DUF192 domain-containing protein: what a nanobody needs at this site

The target is a DUF192 domain-containing protein from Pseudomonadota, and the binder is a nanobody; residues are numbered sequentially along each chain shown.

Target sequence: MLSLRQAARRSILMAGMLLAAVPSYAADVTFEKAQLTIATTDGKMHTFTVELALDSNQRAQGLMFRREMPADHGMVFDFGQTRQVMMWMKNTFLSLDMLFVSKDGKVETIHENAVPHSESIIDSRVPVAYVVELNAGVAKTLSITPGARVVLPSQLPAAKPD

Starting nanobody sequence: QVQLQESGGGLVQAGGSLRLSCAASGNIFIIAGMGWYRQAPGKEREFVAGIRGGSPTYADSVKGRFTISRDNAKNTVYLQMNSLKPEDTAVYYCAAFGDDPGDSYWGQGTQVTVSS

Predicted complex (target, then binder):
């Protein structure tokens, strides 16, 4: 027989399950988290907690519908191989900085302060293997510029040859 | 998959105009946007113009001279190129892309040559 303490935990779990139903959306897109470090050209290191967009549905969802993101969080888009990519801000409420990152972890180009809800194309300008999205203004505040080096999470699969 | 066919390239004198067309076929329902890239000899491929959700975007070097448009009924994108300059000489590639930024498709390219 369950104790009063066990019955209280069950009641909390039932209430928690009801509350969890609120974030249960039909999309069912979820993201694994990992750590990502950026070494700026002036030698400073900055670590972020990133969600990983590894498959087509995850990359298409991205950070859509997010109303907030902690200042030290972001998302990594892994395209599996080097290619030119086209990003946009459709259904995206956050303003974002986008880092376009080569296969070897070099920041090639940066698009700062991407406009929420915009369907304009944000093009990598060169072939890249990854995009790192951060809150708008983070690249400027931390002096992240082209030439910075990204230490990618070990959870990412090995990139295919170009 | 998606196949792209460019047309409309050729030789034109500086100050002239050309209109490029790109027709998409195959699994066209995954296309969210279309655009144009170009590659001059010895240079990297660069973005020229794109259109997604009715919103055009242009490279700075072509703003005011080039206009992109899309005919959804024909699954065709157009690039009207006016006031052409010798530095516009390149192979022009049509691109199509889906909601997944990694879903991109490319044409084989069409040569544009602007003589001085």
């Amino acid at each position: 027989m369950l104790s009063l303490r066990q019955a209280a935990r069950r009641s909390i779990l039932m209430a928690g399950m009801l509350l969890a139903a609120v974030p249960s959306y039909a999309a069912d897109v979820t993201f694994e988290k990992a750590q990502l470090t950026i070494a700026t050209t002036d030698g400073k290191m900055h670590t972020f907690t990133v969600e990983l967009a590894l498959d087509s549905n995850q990359r298409a969802q991205g950070l859509m519908f997010r109303r907030e993101m902690p200042a030290d969080h972001g998302m990594v888009f892994d395209f599996g191989q080097t290619r030119q990519v086209m990003m946009w801000m459709k259904n995206t409420f956050l303003s974002l900085d986008m880092l376009f990152v080569s296969k070897d972890g070099k920041v090639e180009t940066i698009h700062e302060n991407a406009v929420p809800h915009s369907e304009s194309i944000i093009d990598s300008r060169v072939p890249v293997a990854y995009v790192v999205e951060l809150n708008a203004g983070v690249a400027k505040t931390l002096s992240i510029t082209p030439g910075a080096r990204v230490v990618l999470p070990s959870q990412l699969p090995a990139a295919k040859p170009d | 998959q998606v196949q792209l066919q460019e047309s409309g390239g050729g030789l034109v004198q500086a100050g002239g105009s050309l209109r490029l067309s790109c027709a998409a076929s195959g699994n066209i329902f995954i296309i969210a946007g279309m655009g144009w890239y170009r590659q001059a000899p010895g240079k990297e491929r660069e973005f020229v113009a794109g259109i997604r959700g009715g919103s055009p975007t242009y490279a700075d070097s072509v703003k005011g001279r080039f206009t992109i448009s899309r005919d959804n009924a024909k699954n065709t994108v157009y690039l009207q190129m006016n006031s052409l300059k010798p530095e516009d000489t390149a192979v022009y590639y049509c691109a199509a892309f889906g909601d997944d930024p990694g879903d991109s498709y490319w044409g084989q390219g069409t040569q544009v040559t602007v003589s001085s």

Every structure here was modelled, and every verdict on binding comes from computed interface scores, not from an experiment.

The first variant carried the mutations T57S, in CDR2, and G102K, in CDR3, and was compared with the starting design. T57 used its side chain to hydrogen-bond the backbone of the target's I121 and also packed against that residue. G102 gave a backbone hydrogen bond to the target's R83. Predicted affinity was lower, so neither mutation was kept. S57 lost its hold on I121 and made only light contact with E119 and S120 of the target. K102 kept the bond to R83 and added one to the backbone of F79, but its positive charge came close to the target's R59. The pose moved, and the binder's Y37 lost its contacts with the target's Q84 and M86 and its hydrogen bond to D123. Crowding positive charge onto a positive patch probably did not help, though the two mutations cannot be separated here.

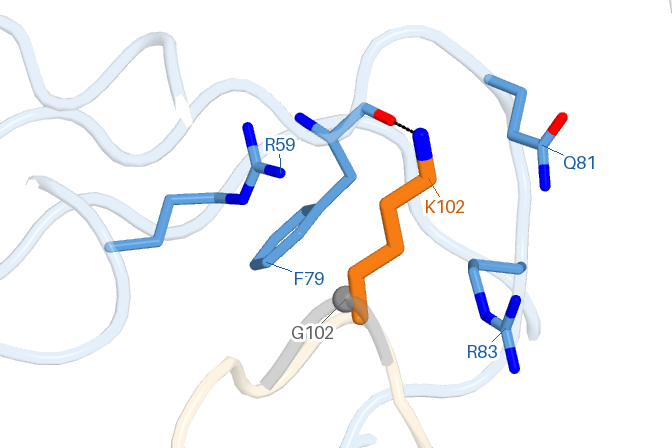
Close-up of G102K with target residues R59, F79, Q81 and R83; the old side chain is gray, the new one orange and the target's residues blue. Each close-up shows one of several predicted models, with close polar atoms joined by dashes; the text follows the consensus of the predictions, so the two can differ.

The next variant started again from the original design and changed two CDR2 positions, R52E and S55N. R52 lay against the target's W88, and S55 had slight contact with the target's E119 and S120. Predicted affinity was lower, and the best design so far stayed as it was. E52 still lay against W88 and formed a salt bridge with the target's K90, but it also sat near E119, which carries the same negative charge. N55 had no lasting contact. The pose moved here too, and Y37 again lost Q84, M86 and its hydrogen bond to D123. Repulsion between E52 and E119 is a plausible part of the cost.

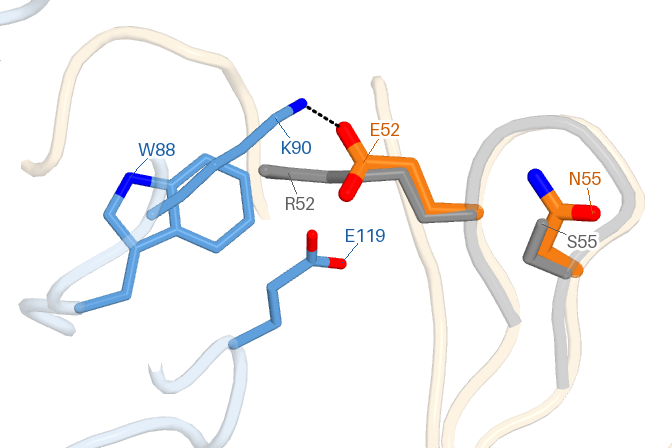
Close-up of R52E and S55N, with the old binder laid onto the new pose and target residues W88, K90 and E119 drawn.

R52G and G98T were tried together next. R52, in CDR2, had its packing against the target's W88 to lose, while G98, in CDR3, had no lasting contact with the target. Predicted affinity was higher, and both mutations were carried forward. G52 made only slight contact with the target's E119 and I121, and T98 still had no lasting contact. What changed was the neighboring loop: the backbones of G53 and G54 now hydrogen-bonded the backbone of E119, and the backbone of S55 hydrogen-bonded S120. Removing a large side chain may have let CDR2 settle closer, but the contacts do not show what T98 contributed.

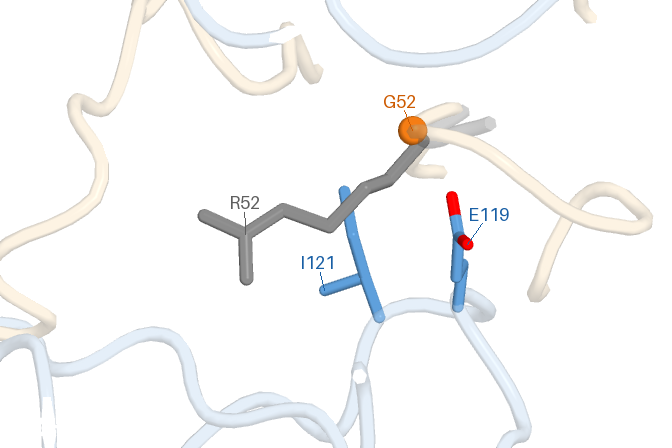
Close-up of R52G, with the old binder laid onto the new pose and target residues E119 and I121 drawn.

The following variant paired I30P, in CDR1, with G53D, in CDR2. I30 had no lasting contact with the target, whereas G53 shared a backbone hydrogen bond with the target's E119. Predicted affinity was much lower, and both mutations were dropped. P30 still touched nothing steadily. D53 lost the bond and placed a negative charge near E119, and the neighboring G54 lost its own backbone bond to the same residue. Like charges at that point probably hurt, although a proline in CDR1 could also have played a part.

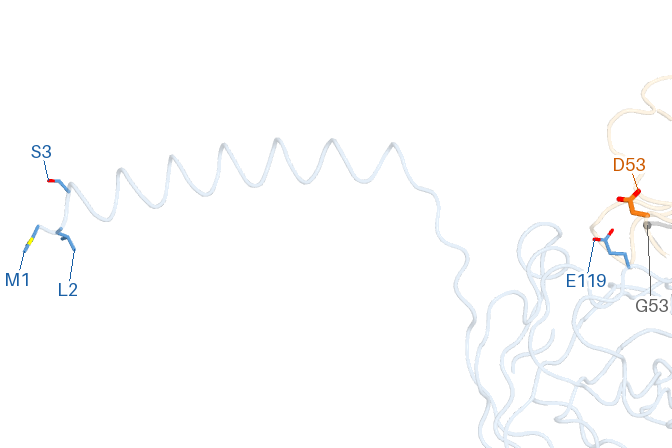
Close-up of G53D with target residues M1, L2, S3 and E119.

I28L and G33A, both in CDR1, came next. I28 had no lasting contact with the target, and G33 only grazed the target's I121. Predicted affinity was about the same, and the best design so far was left unchanged. L28 remained out of contact, A33 lightly touched the target's M86 and I121, and the binder's F47 now packed against I121. Both changes were small and stayed nonpolar, which fits the lack of effect.

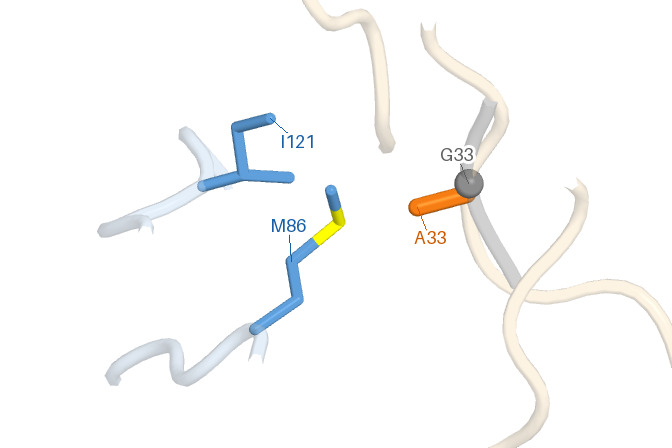
Close-up of G33A with target residues M86 and I121.

Two neighboring acids in CDR3 were then altered, D99A and D100E. D99 had light contact with the target's A60 and W88. D100 was busier, with a hydrogen bond to the target's S56, a salt bridge with R59 and packing against both. Predicted affinity was much lower, and neither mutation was kept. E100 reproduced every one of D100's contacts, while A99 kept only a light touch on W88. The pose moved, and P101 lost a backbone hydrogen bond with the target's M86. The longer side chain of E100 may have fitted less well, but the contacts do not account for so large a drop.

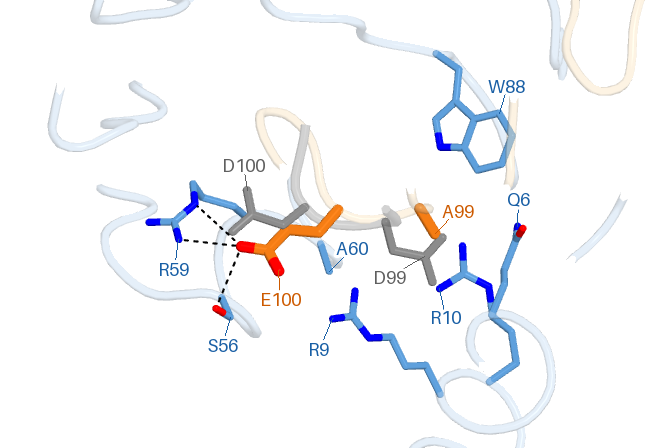
Close-up of D100E and D99A with target residues Q6, R9, R10, S56, R59, A60 and W88.

Another variant joined G54H, in CDR2, to D99L, in CDR3. G54 shared a backbone hydrogen bond with the target's E119, and D99 lightly touched A60 and W88. Predicted affinity was lower, so the best design so far stood. L99 did pack against W88, and P101 reached the target's F77. H54, however, had no lasting contact, and the pose moved so that the backbone bonds from G53 and G54 to E119, and from S55 to S120, all disappeared. The bulk of histidine in place of glycine may have disturbed that stretch of CDR2.

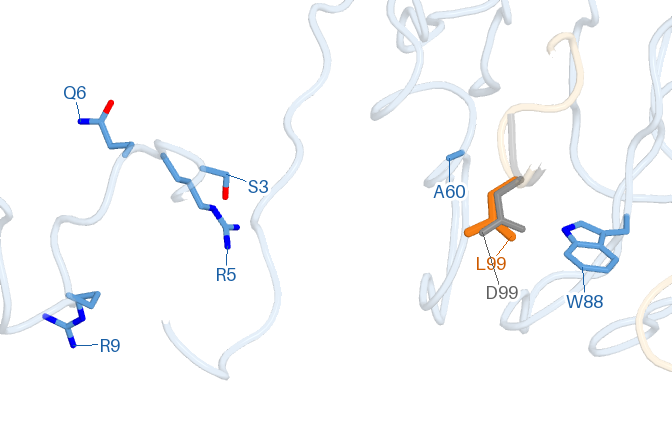
Close-up of D99L with target residues S3, R5, Q6, R9, A60 and W88.

F97N and D100N both fell in CDR3. F97 packed against the target's M86, and D100 held S56 and R59 through a hydrogen bond, a salt bridge and packing. Predicted affinity was much lower, and both mutations were discarded. The model did not settle on a reliable placement for this variant, so its new contacts cannot be described. The pair took away a large nonpolar side chain and a negative charge facing R59, and either loss could have contributed.

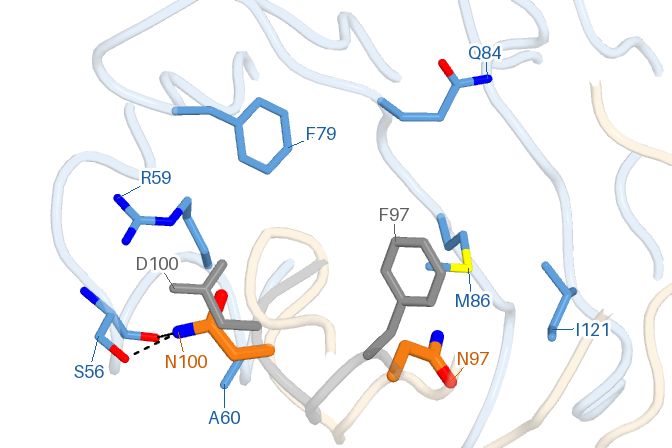
Close-up of D100N and F97N with target residues S56, R59, A60, F79, Q84, M86 and I121.

I28T and F29S replaced two nonpolar CDR1 residues with smaller polar ones. Neither I28 nor F29 had lasting contact with the target. Predicted affinity was about the same, and the mutations were not carried forward. T28 and S29 were also out of contact, and the rest of the interface did not change. That is what one would expect of positions lying outside the interface.

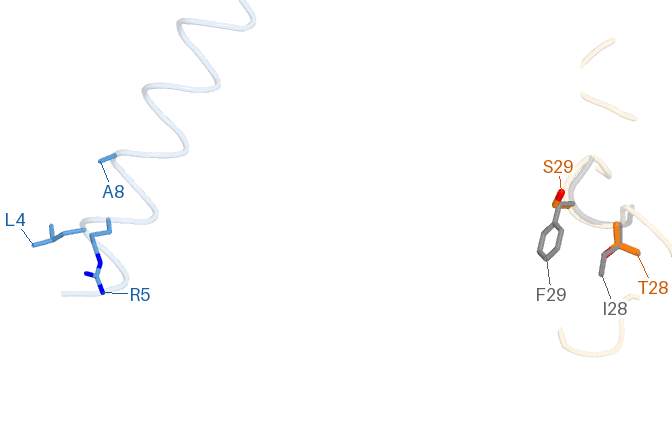
Close-up of F29S and I28T with target residues L4, R5 and A8.

I30R, in CDR1, was combined with P101Q, in CDR3. I30 had no lasting contact. P101 was packed among the target's R59, F79 and M87 and shared a backbone hydrogen bond with M86. Predicted affinity was much lower, and the best design so far was retained. R30 came only lightly near the target's S56. Q101 hydrogen-bonded the backbones of R59 and W88 and packed against M87 and W88, but it lost F79 and the bond to M86, and D100 no longer packed against R59. A polar side chain was probably a poor substitute in this largely nonpolar spot, even with its new hydrogen bonds.

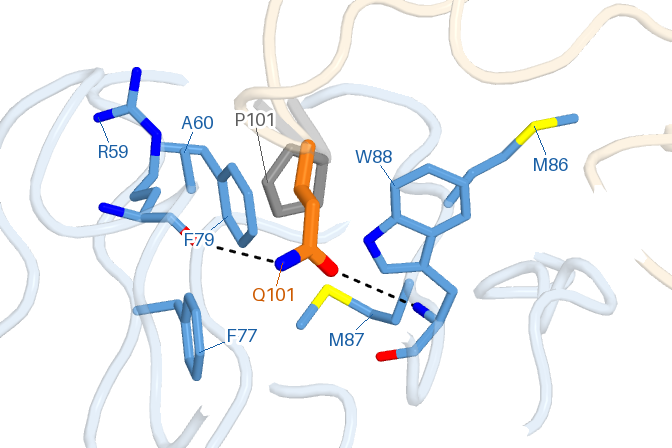
Close-up of P101Q with target residues R59, A60, F77, F79, M86, M87 and W88.

The next variant put tyrosine at two CDR2 positions, G50Y and T57Y. G50 only brushed the target's I121, and T57 hydrogen-bonded the backbone of that same residue. Predicted affinity was much lower, and both mutations were dropped. Y50 packed against I121, but Y57 lost the hydrogen bond and lay against S120 instead. The pose moved, and Y37 lost its contacts with the target's Q84 and D123. Two large aromatic rings were probably more than this part of the interface could accommodate.

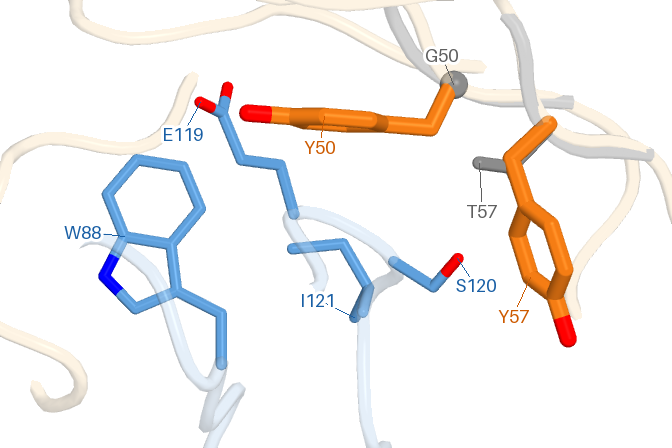
Close-up of T57Y and G50Y, with the old binder laid onto the new pose and target residues W88, E119, S120 and I121 drawn.

G102K was tried again, this time beside F29Y in CDR1. F29 had no lasting contact with the target, and G102 still gave its backbone hydrogen bond to R83. Predicted affinity was much lower, and the best design so far did not change. No trustworthy placement emerged from the model, so the new contacts are unknown. A lysine facing the target's R59 and R83 is again a reasonable suspect, since this mutation had also been part of the first variant.

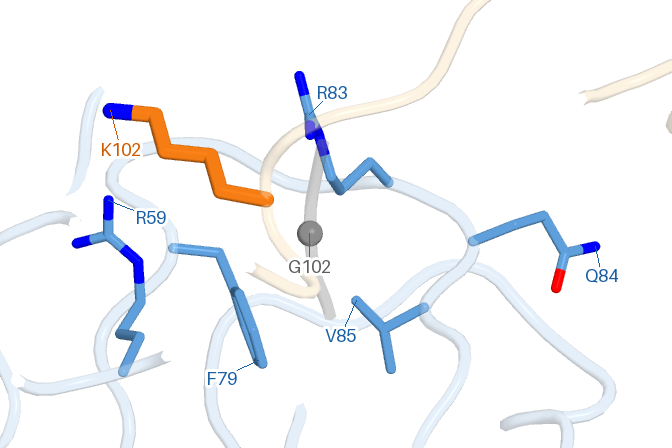
Close-up of G102K with target residues R59, F79, R83, Q84 and V85.

G52R returned arginine to CDR2, and F97M changed a CDR3 residue alongside it. G52 had only slight contact with the target's E119 and I121, while F97 packed against M86. Predicted affinity was higher, and both mutations were carried forward. R52 now packed against the target's W88, E119 and I121 and formed a salt bridge with E119, despite lying near the positive K90. M97 reached W88 and I121 as well as M86. The backbone bonds from G53 and G54 to E119 were lost, but F47 and T57 now packed against I121. The broader nonpolar contact of M97 and the opposite charges of R52 and E119 both fit the gain, which cannot be divided between them.

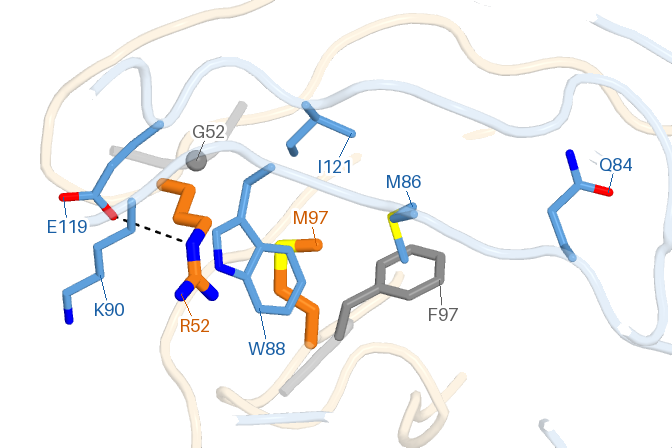
Close-up of G52R and F97M with target residues Q84, M86, W88, K90, E119 and I121.

R52H and P101L were then tested on that new best design. R52 held E119 as just described, and P101 was packed against the target's R59, F77, F79, M87 and W88. Predicted affinity was much lower, and neither mutation was kept. H52 still packed against W88, K90, E119 and I121 and hydrogen-bonded the backbone of E119, but the salt bridge was gone. L101 kept only M87 and W88 and gained a backbone bond to R83. The pose moved, and M97 lost W88 and I121. Leucine is nonpolar like proline, so polarity alone does not explain the result; the narrower contact at 101 probably mattered.

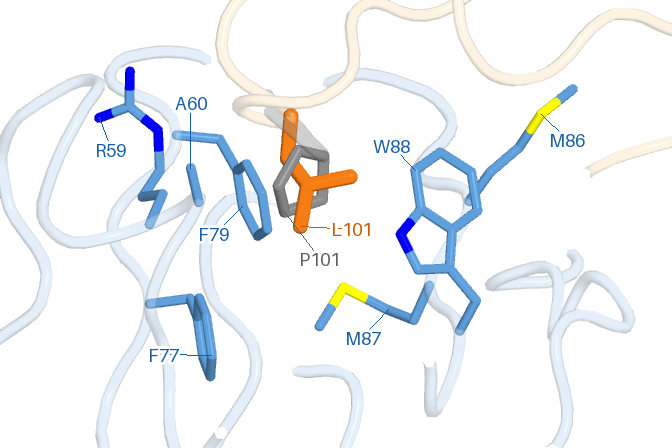
Close-up of P101L with target residues R59, A60, F77, F79, M86, M87 and W88.

P56L, in CDR2, was paired with D100S, in CDR3. P56 lightly touched the target's S120, and D100 held S56 by a hydrogen bond and R59 by a salt bridge. Predicted affinity was higher, and both mutations were carried forward. L56 had no lasting contact. S100 gave up the salt bridge but hydrogen-bonded both S56 and its backbone, and packed against S56 and A60. Nearby, the binder's D103 took up a salt bridge with R59 and a hydrogen bond to S56, and the backbone of P101 hydrogen-bonded R59. The smaller serine may have made room for this exchange, though the contribution of L56 is unclear.

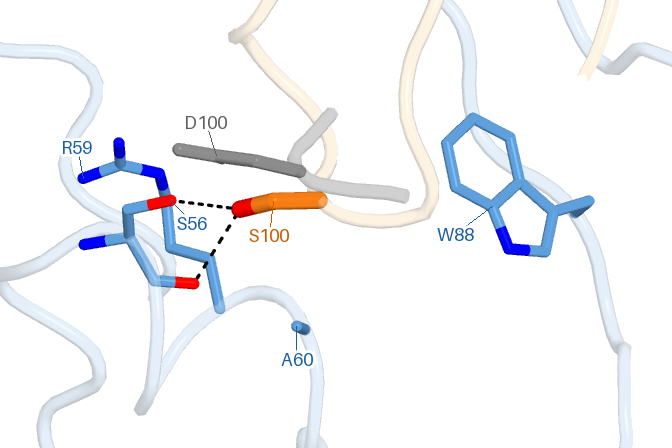
Close-up of D100S with target residues S56, R59, A60 and W88.

G50D and G102S replaced two glycines, one in CDR2 and one in CDR3. G50 lightly touched the target's I121, and G102 gave the backbone hydrogen bond to R83. Predicted affinity was much lower, and the best design so far was kept. The model again gave no dependable placement, so there are no new contacts to interpret. A charged side chain beside the nonpolar I121 looks unfavorable, but the cause cannot be assigned to either position.

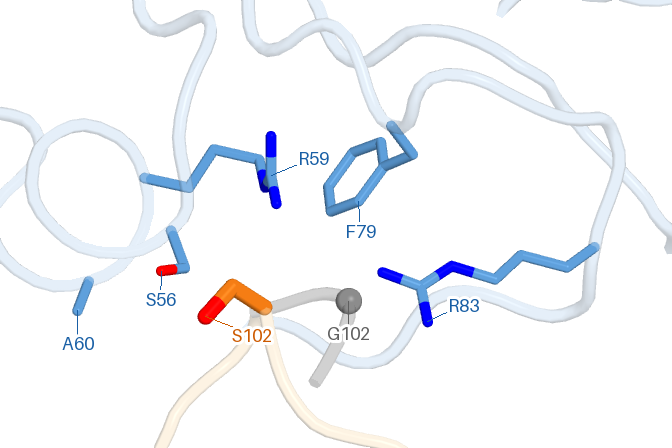
Close-up of G102S with target residues S56, R59, A60, F79 and R83.

G50I was combined with P101R. G50 still had only light contact with I121, while P101 gave R59 a backbone hydrogen bond and packed against the target's R59, F79, M87 and W88. Predicted affinity was much lower, and both mutations were dropped. I50 packed against I121. R101 kept the backbone bond, hydrogen-bonded the backbones of R59, A60 and W88, and packed against F77, M87 and W88. Even so, F47 lost I121, and both R52 and S55 lost their packing against E119. Placing a positive side chain near the target's R59 was probably unhelpful, whatever hydrogen bonds it made.

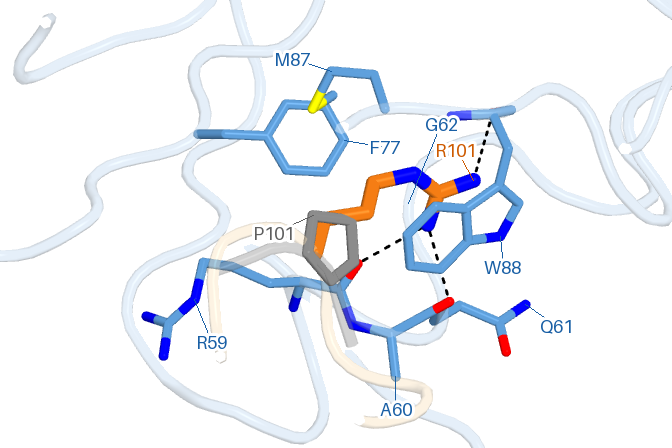
Close-up of P101R with target residues R59, A60, Q61, G62, F77, M87 and W88.

D99E and S100N changed adjacent CDR3 residues. D99 now formed a salt bridge with the target's K90, and S100 hydrogen-bonded S56 and its backbone while packing against S56 and A60. Predicted affinity was much lower, and the best design so far was unchanged. E99 kept the salt bridge, and N100 kept both hydrogen bonds but not the packing against A60. The larger loss was next door: P101 lost its backbone bond to R59, and D103 lost both S56 and R59. The extra size of the two side chains may have pushed this tight loop out of place.

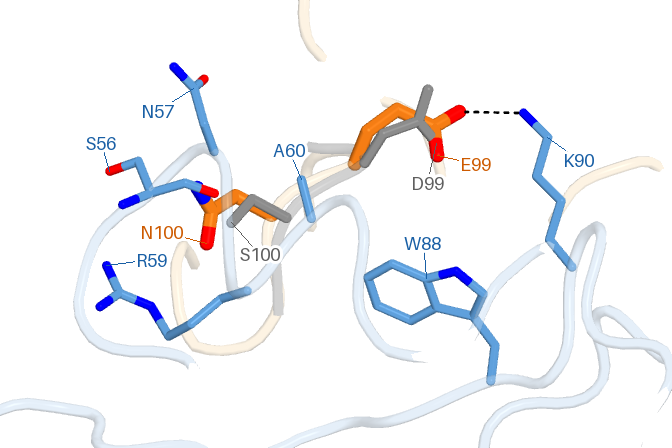
Close-up of S100N and D99E with target residues S56, N57, R59, A60, W88 and K90.

The best design overall was therefore the one that took up P56L and D100S. It differed from the starting design by P56L, F97M, G98T and D100S, with R52 back to its original arginine. Its predicted affinity was much higher than that of the starting design, and its modelled interface was confident.

Best design sequence: QVQLQESGGGLVQAGGSLRLSCAASGNIFIIAGMGWYRQAPGKEREFVAGIRGGSLTYADSVKGRFTISRDNAKNTVYLQMNSLKPEDTAVYYCAAMTDSPGDSYWGQGTQVTVSS

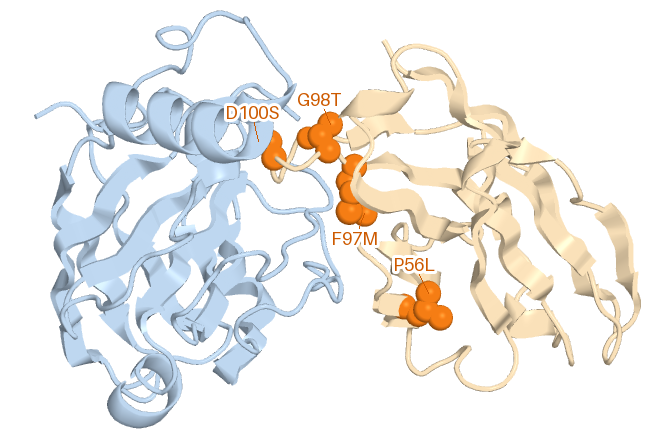
The whole final complex, with the target in pale blue, the binder in pale orange and the side chains that differ from the start as orange spheres.

Taken together, the predictions favor a binder that presses a compact CDR3 against the target's S56, R59 and the nonpolar patch around F79, M86, M87 and W88, while CDR2 and the framework hold E119, I121 and D123. Proline at 101 is the choice to keep: glutamine, leucine and arginine all came with much lower predicted affinity, though always beside a second mutation. Position 97 seems to want a sizeable nonpolar side chain, with methionine in the best design and asparagine in a poor one. At 100, a small serine that hydrogen-bonds S56 was favored, leaving D103 to pair with R59, while glutamate and asparagine appeared only in much weaker variants. D99 is best left alone, now that it pairs with K90.

Glycine is favored at 102, where lysine fared badly with two different partners and serine with one, and at 50, where tyrosine, aspartate and isoleucine all accompanied large losses. T57 should stay, since both serine and tyrosine gave up its bond to the backbone of I121. Position 52 is less settled: both the change to glycine and the return to arginine came with gains, so its value seems to depend on its surroundings, but arginine can pair with E119 in the best design. The predictions advise against negative charge facing E119, added positive charge near R59 and R83, and bulk in the tight glycine positions. Positions 28, 29 and 33 in CDR1 appear tolerant of modest changes and offer little to gain. Because the mutations were tested in pairs, these are leanings to test one at a time, not settled rules.